# Nanobody substitutions against an Actinomycetes CoA transferase

The target was a CoA transferase from Actinomycetes.

Target sequence: MNAVSPQSTAPLHGLTVIDLSLTTPGAYASVFLADAGADVIMIEPPTGNPMRKVTGWPALARGKKSVTLDLRRDTGLARLHDLLRDADVLITTSRPAVLERMGLTPGQLAELNPRLVSASITGWGTT

Starting nanobody, numbered sequentially along its chain: QVQLQESGGGLVQAGGSLRLSCAASGITFSLFLMAWYRQTPGKQRERIAIIIGFGLTLYVDSVKGRFTISRDDAKNTMYLQMNSLIPEDTAVYYCNLYVRSESGKQNFWGRGTQVTVSS

Computed backbone of the complex, before any changes:
Amino acid sequence: MNAVSPQSTAPLHGLTVIDLSLTTPGAYASVFLADAGADVIMIEPPTGNPMRKVTGWPALARGKKSVTLDLRRDTGLARLHDLLRDADVLITTSRPAVLERMGLTPGQLAELNPRLVSASITGWGTT
Amino acid sequence: QVQLQESGGGLVQAGGSLRLSCAASGITFSLFLMAWYRQTPGKQRERIAIIIGFGLTLYVDSVKGRFTISRDDAKNTMYLQMNSLIPEDTAVYYCNLYVRSESGKQNFWGRGTQVTVSS
Repeated sequence: MNAVSPQSTAPLHGLTVIDLSLTTPGAYASVFLADAGADVIMIEPPTGNPMRKVTGWPALARGKKSVTLDLRRDTGLARLHDLLRDADVLITTSRPAVLERMGLTPGQLAELNPRLVSASITGWGTT
Repeated sequence: QVQLQESGGGLVQAGGSLRLSCAASGITFSLFLMAWYRQTPGKQRERIAIIIGFGLTLYVDSVKGRFTISRDDAKNTMYLQMNSLIPEDTAVYYCNLYVRSESGKQNFWGRGTQVTVSS
């Protein structure tokens, strides 16, 4: 017999996720986190998330907040770093060289926020 | 029906180790969230460790580096390896399973297992 708990809080309540995903597998991962109660903040370039053209985009965006940052500029990177200081999770789909140029190597992330856990979503390709 | 069964609790000396298990039956998942919670008398249930199917694990600061959450997909079993135990770890430990299906969000709880750490 399973015990029924009075706990009604969503399992990821109180967690903040910064979503840098640029591919569908990353977007599915972050929407799952939002469905589970996390506060998901999707970072978009000034030209908008390229996945906005994908059929089914509303399902990939469900429950997320959007913030526009130009990560090619120092001011945009500084704002991203400020957001990461208060976050619990970073979702990324970028290659290590791209992350290095953004100041997001594992060492830099650890210095910026030692509590931050990053997940690289690269093994969910469609073939 | 979905059932969760915790095991592995008990009495252990400070500095010792225990491994908790949570076996899930009645379902098979490709994308899931499982968690360990603990509760001491008079306090709210505390979320201490989370594992998500795409490989993300999260811990509260009080257990980080001492506890490790893991999962054996073939056995539908989640584990919590608890090392360097201290008396403050004494609590009832609960496993939790969260799934999203077409019929909605479903949240399942085990009955709990007592862990007691003596000095």

Every structure and effect on binding described here is a computed estimate, not a measurement.

1. The substitution T57I, in the binder's CDR2, was predicted to strengthen binding. Threonine and isoleucine alike only grazed target V117, so the local contacts did not explain the gain. Elsewhere, binder I50 and L58 picked up target M1, and binder V60 met target A3, suggesting an indirect effect involving the target's N-terminus. This variant became the running best.

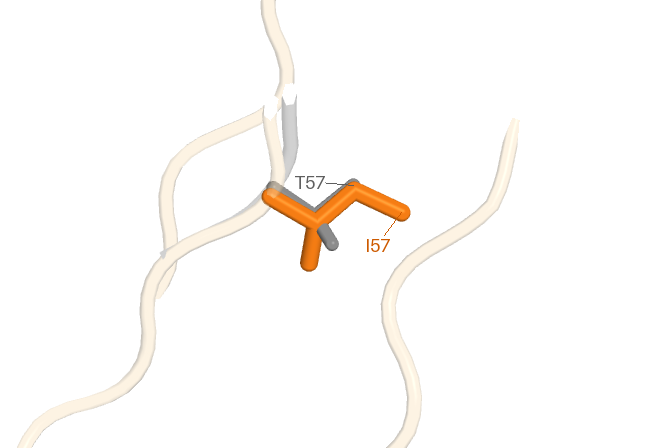
The T57I site, with the old side chain in gray and the new in orange; target residues, blue in close-ups, were too distant to be drawn. The close-ups each come from a single predicted structure, whose polar contacts are dashed; a bond that most other predictions lack is treated as absent in the text.

2. With L31V in CDR1, L58D in CDR2, and Y98R and K105S in CDR3, computed binding went down sharply. No reliable pose emerged, leaving only the old contacts to interpret. Binder L58 had rested against target M1, V89 and V117, while binder Y98 had lain against target P11, F32 and A36. Placing charges on both nonpolar patches was a plausible cause.

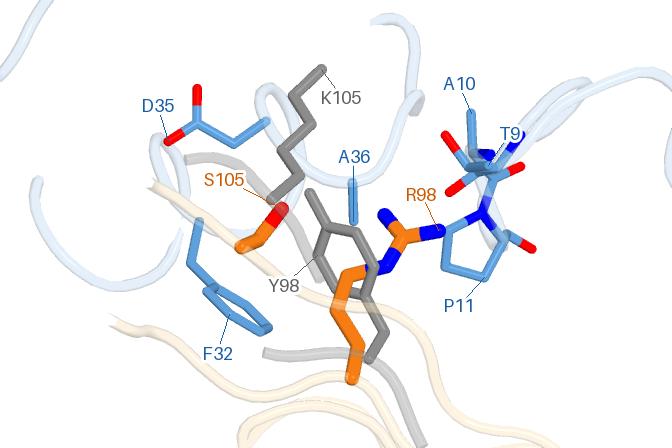
Y98R and K105S, overlaid on the earlier pose, near target P11, F32, D35 and A36.

3. A variant combining F54R, L58F, Y98L and N107G ranked far worse than the running best and could not be placed with confidence. Binder F54, in CDR2, had occupied a hydrophobic patch formed by target A29, L33, I91 and I121, probably a poor setting for arginine. Leucine at binder position 98 also lacked tyrosine's ring and hydroxyl. The individual costs could not be separated.

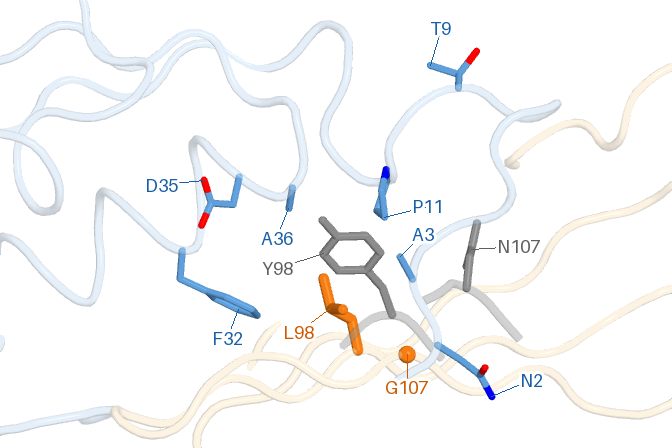
Y98L and N107G, with target T9, P11, F32, D35 and A36.

4. On its own, L31M left predicted binding essentially unchanged. Methionine lay against target F32 as leucine had, suggesting that either nonpolar side chain could serve beside this aromatic ring. The running best kept L31.

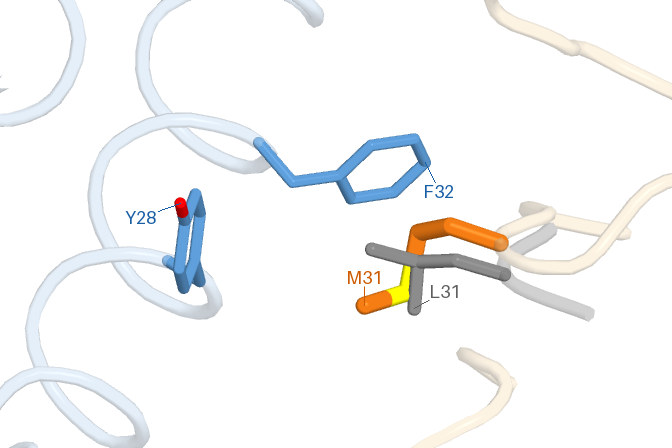
L31M beside target Y28 and F32.

5. Together, L33Y, I50V, L58D and Y98L were predicted to destabilize the complex greatly, and the new pose was uncertain. Binder L33, in CDR1, had fitted against target P11, L12 and F32, and binder I50, in CDR2, against target M1 and L12. Tyrosine may have crowded the first site and valine underfilled the second, although the changes at binder positions 58 and 98 could equally have been responsible.

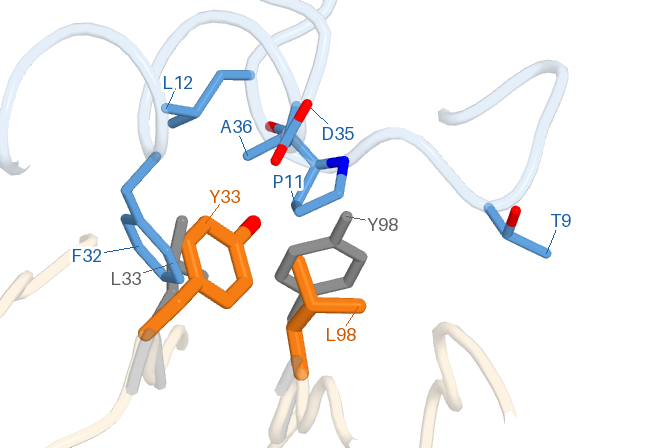
Y98L and L33Y, superimposed on the earlier pose, with target P11, L12, F32 and D35.

6. The set F32I, F54L, L56S and Y98R was expected to hurt binding severely. It gave no dependable pose. The binder's own F32, in CDR1, had only brushed target F32, but the other replaced residues had been well engaged. Binder L56, for example, had covered target L33, V89 and V117, a hydrophobic surface that a small, polar serine would probably shield poorly.

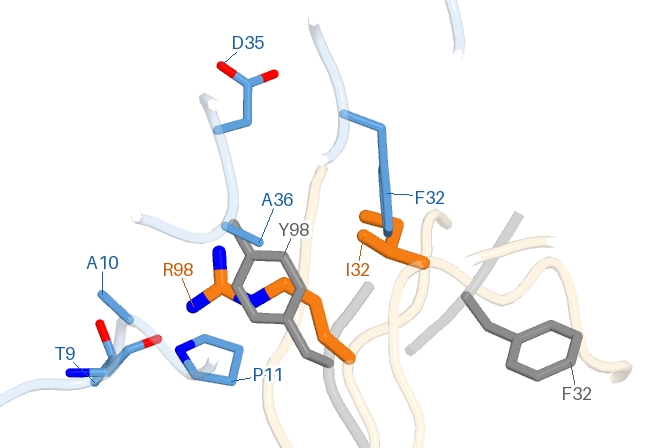
Y98R and binder F32I, laid onto the earlier pose, near target P11, F32, D35 and A36.

7. The single substitution Y98I made predicted binding far weaker. Tyrosine had combined nonpolar contact with target P11, F32 and A36 with a hydrogen bond to the backbone of target D35, whereas the isoleucine variant had no trustworthy pose. Hydrophobicity alone therefore seemed insufficient at this CDR3 position. The ring's shape, the hydroxyl or both probably mattered, and their loss could have contributed to the earlier results in which Y98 was replaced.

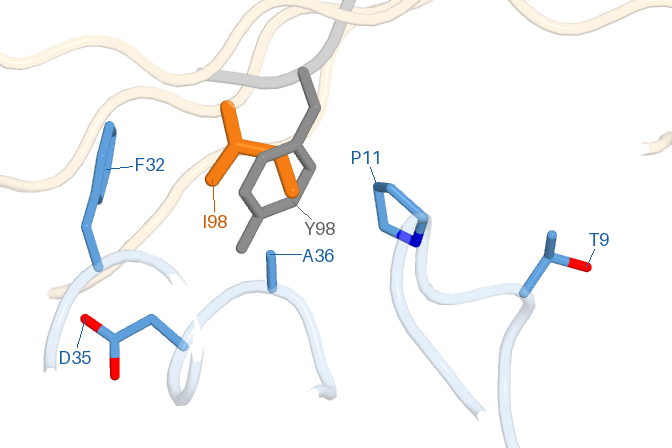
Y98I among target T9, P11, F32, D35 and A36.

8. When F32Y, L56D, I57V and N107D were introduced, computed binding fell steeply, and the binder's placement was unresolved. Binder F32, I57 and N107 had made only glancing contacts, which left L56D as the likeliest cause. An aspartate against target L33, V89 and V117 would have had to shed water without gaining a compensating partner.

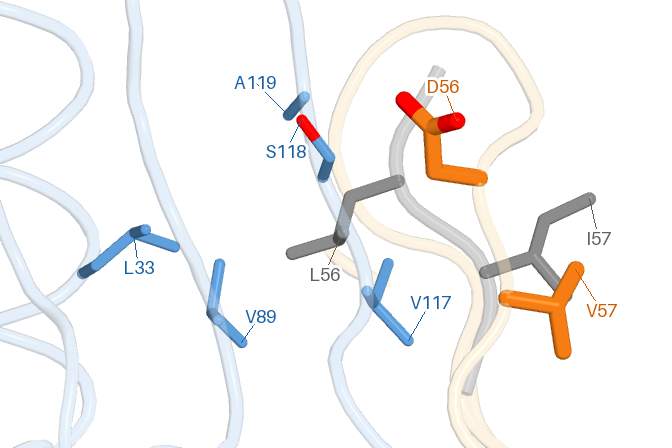
L56D and I57V, with target L33, V89, V117 and A119.

9. Tested alone, L58K ranked far worse than the running best. Lysine kept leucine's contact with target V117 but lost M1 and V89, instead forming a salt bridge with target D88 and a hydrogen bond to the backbone of target R115. It also came close to the positive charge of R115, and binder I50 and V60 lost their contacts with the target's N-terminus. The new polar interactions apparently could not repay the lost nonpolar packing and the likely repulsion.

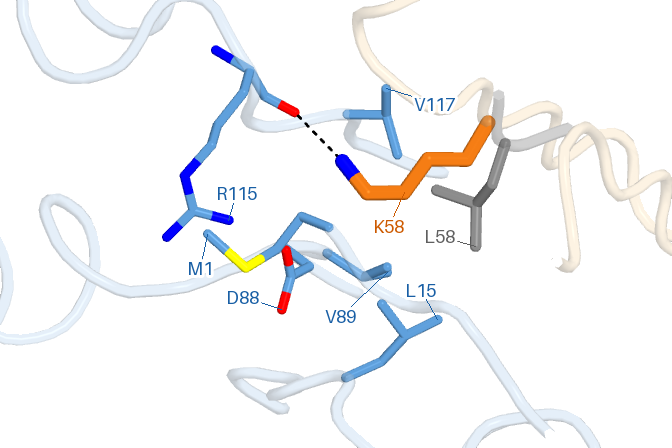
L58K with target M1, D88, V89, R115 and V117.

10. The substitutions F32T, F54Y, Y98I and N107L were predicted to be strongly destabilizing. No credible pose was available to show the new contacts. Y98I had already caused a large predicted loss alone and might have sufficed here. The trial therefore said little about whether the hydrophobic patch around binder position 54 could accept a tyrosine hydroxyl.

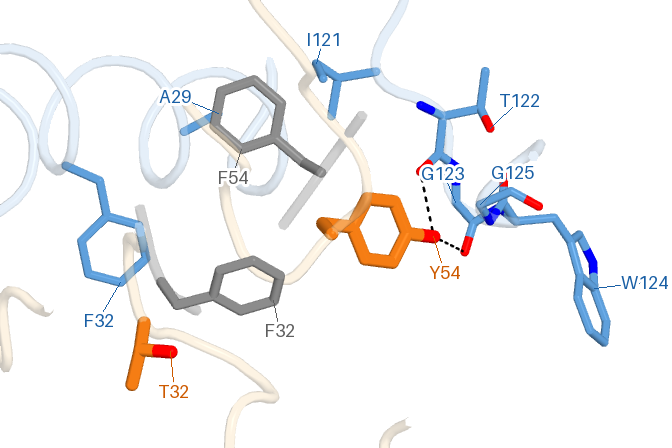
F54Y and binder F32T near target A29, F32, I121 and W124.

11. Combining F54I, L58N, Y98F and R100K gave much weaker predicted binding. Binder F98 retained the ring contacts with target P11, F32 and A36 but lost the hydrogen bond to the backbone of D35, while binder K100 preserved arginine's salt bridge to that aspartate. In CDR2, I54 only skimmed target A119 and I121, and N58 exchanged leucine's packing for faint contact with target L15 and D88. Binder R47, I50 and V60 also let go of the target's N-terminus. Both the looser CDR2 and the missing hydroxyl may have contributed.

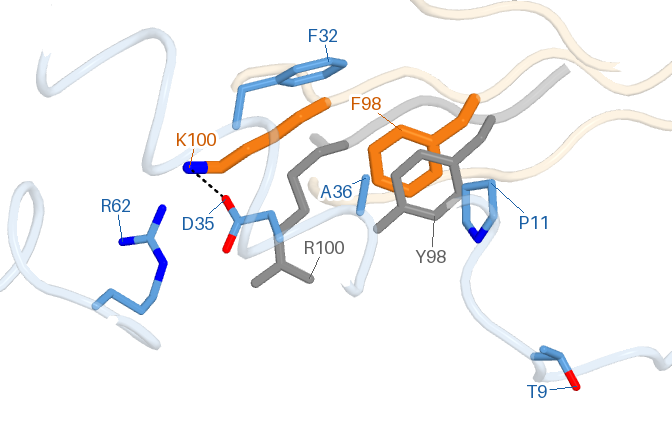
Y98F and R100K, with target P11, F32, D35 and R62.

12. For F54Q, L56I, L58V and Y98R, computed binding dropped far below that of the running best, with no well-defined pose. The substitutions at binder positions 56 and 58 preserved aliphatic character. The others replaced well-packed aromatic rings with polar or charged groups and seemed the more probable causes.

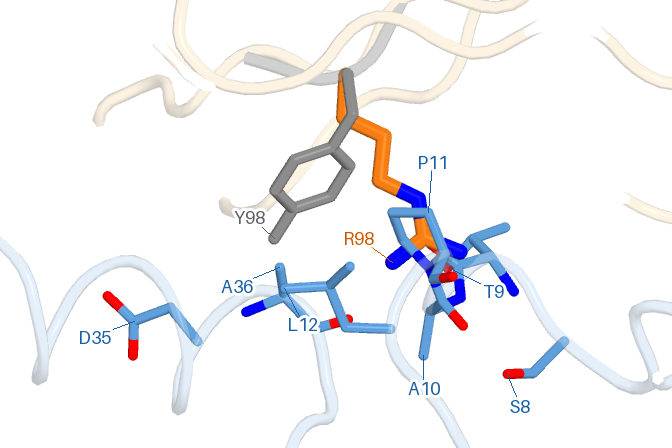
Y98R, overlaid on the earlier pose, near target T9, P11, L12, D35 and A36.

13. The variant carrying F54V, L58Q, N96R and N107D ranked worse. In CDR3, where N96 had scarcely reached target P11, arginine lay against it and hydrogen-bonded to the backbone of target T9. However, the pose shifted: binder V54 and D107 had no stable contact, and binder Q58 only grazed target L15 and D88. Although binder L31 gained target W124, the loss of hydrophobic packing in CDR2 probably outweighed the additions. The running best still carried T57I alone.

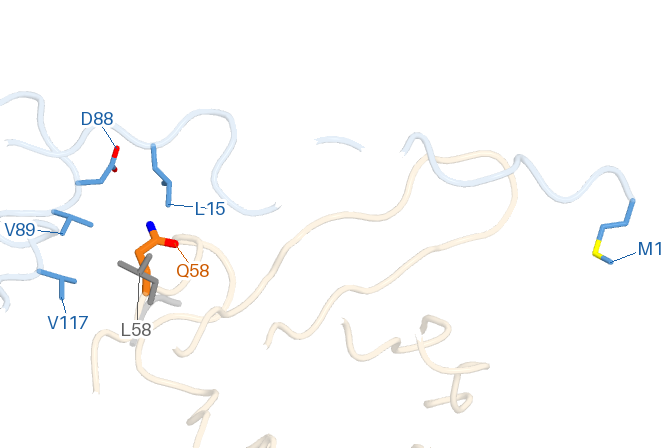
L58Q with target M1, L15, D88, V89 and V117.

14. With S30D, L31M, F54I and K105N, computed binding went up. Binder I54 sat against target A29, A119 and I121, more closely than in trial 11, suggesting that this patch did not require an aromatic ring when the surrounding interface was intact. Binder N105 hydrogen-bonded to target D35, whose backbone lysine had engaged, while binder R100 lost its salt bridge there. Binder I52 exchanged target F32 for target L12 and L33. In CDR1, M31 stayed on target F32, and position 30 remained without a steady contact. No substitution could be credited individually, and all four entered the running best.

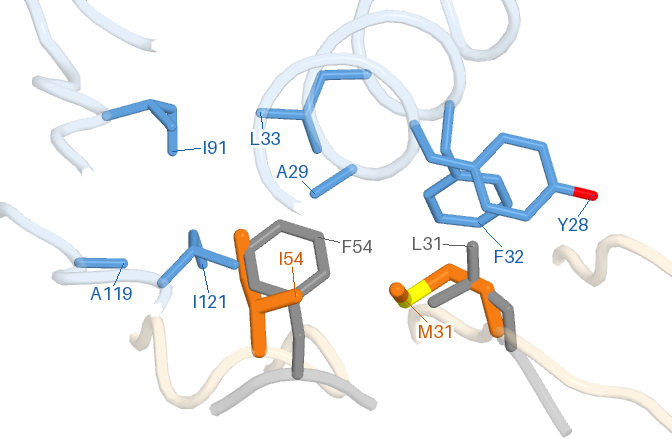
F54I and L31M, with target A29, F32, L33, A119 and I121.

15. On this new background, F32S, L56M, I57T and Y98I were expected to hurt binding greatly. Binder I98 still met target P11, F32 and A36 but lost both the packing and the backbone hydrogen bond at target D35, consistent with a need for tyrosine's reach and hydroxyl. Binder M56 kept most of leucine's contacts, and binder positions 32 and 57 stayed marginal. A new hydrogen bond from binder Y37 to the backbone of target P11 came alongside reduced packing by binder I52 and I54. Given trial 7, Y98I was the leading suspect, and the running best was retained.

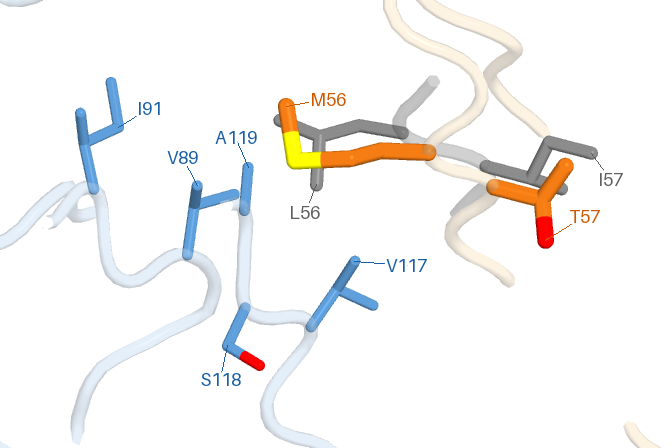
L56M and I57T near target V89, I91, V117 and A119.

16. The combination L33I, I50L, L56I and N96R was predicted to stabilize the complex. Binder I33 kept target P11, L12 and F32, and binder I56 kept target V89, V117 and A119, so both sites remained aliphatic with different branching. Binder position 50 went from packing against target L12 to light contact with P11, L12 and L15, while binder L58 gained target L15. As in trial 13, binder R96 lay against target P11 and hydrogen-bonded to the backbone of T9. That addition may have paid off now that CDR2 stayed engaged, though it was never tested alone. All four substitutions were carried forward.

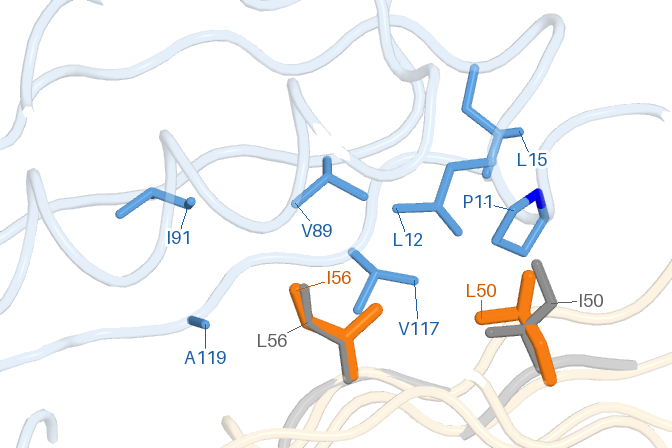
L56I and I50L, with target P11, L12, L15, V89, V117 and A119.

The design from trial 16 was the best overall and ranked far better than the start in predicted binding. It carried S30D, L31M, L33I, I50L, F54I, L56I, T57I, N96R and K105N.

Final sequence: QVQLQESGGGLVQAGGSLRLSCAASGITFDMFIMAWYRQTPGKQRERIALIIGIGIILYVDSVKGRFTISRDDAKNTMYLQMNSLIPEDTAVYYCRLYVRSESGNQNFWGRGTQVTVSS

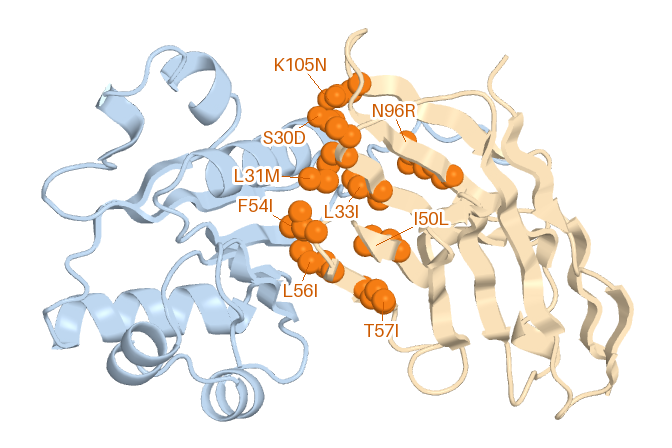
The whole final complex, with the target in pale blue, the binder in pale orange and side chains that differ from the start as orange spheres.

Against this target, the predictions favored a broad aliphatic surface built from CDR1 and CDR2. In the final model, binder M31 and I33 together covered target P11, L12, A29 and F32, and binder I52 met target L12 and L33. Binder I54 lay against target A29, I91 and I121, while binder I56 and L58 covered the strand residues L15, V89, V117 and A119 of the target. Isoleucine was also preferred to threonine at binder position 57, despite little direct contact.

The favored polar interactions mostly addressed the target's backbone. Binder Y98 was the clearest requirement, pairing aromatic packing with a hydrogen bond to the main chain of target D35. The binder's framework residue R47 reached the backbone of target P11 and H13, its R96 that of target T9, and its R100 that of target Y28. Binder N105 added a hydrogen bond to target D35.

The predictions argued most directly against replacing binder Y98 or trading the nonpolar contacts of binder L58 for a salt bridge. Charged or strongly polar residues at binder positions 54 and 56 also appeared only in poorer designs, though always with other substitutions. The favored course was to keep the tyrosine, keep positions 54, 56 and 58 hydrophobic and large enough to pack, and add hydrogen bonds around them.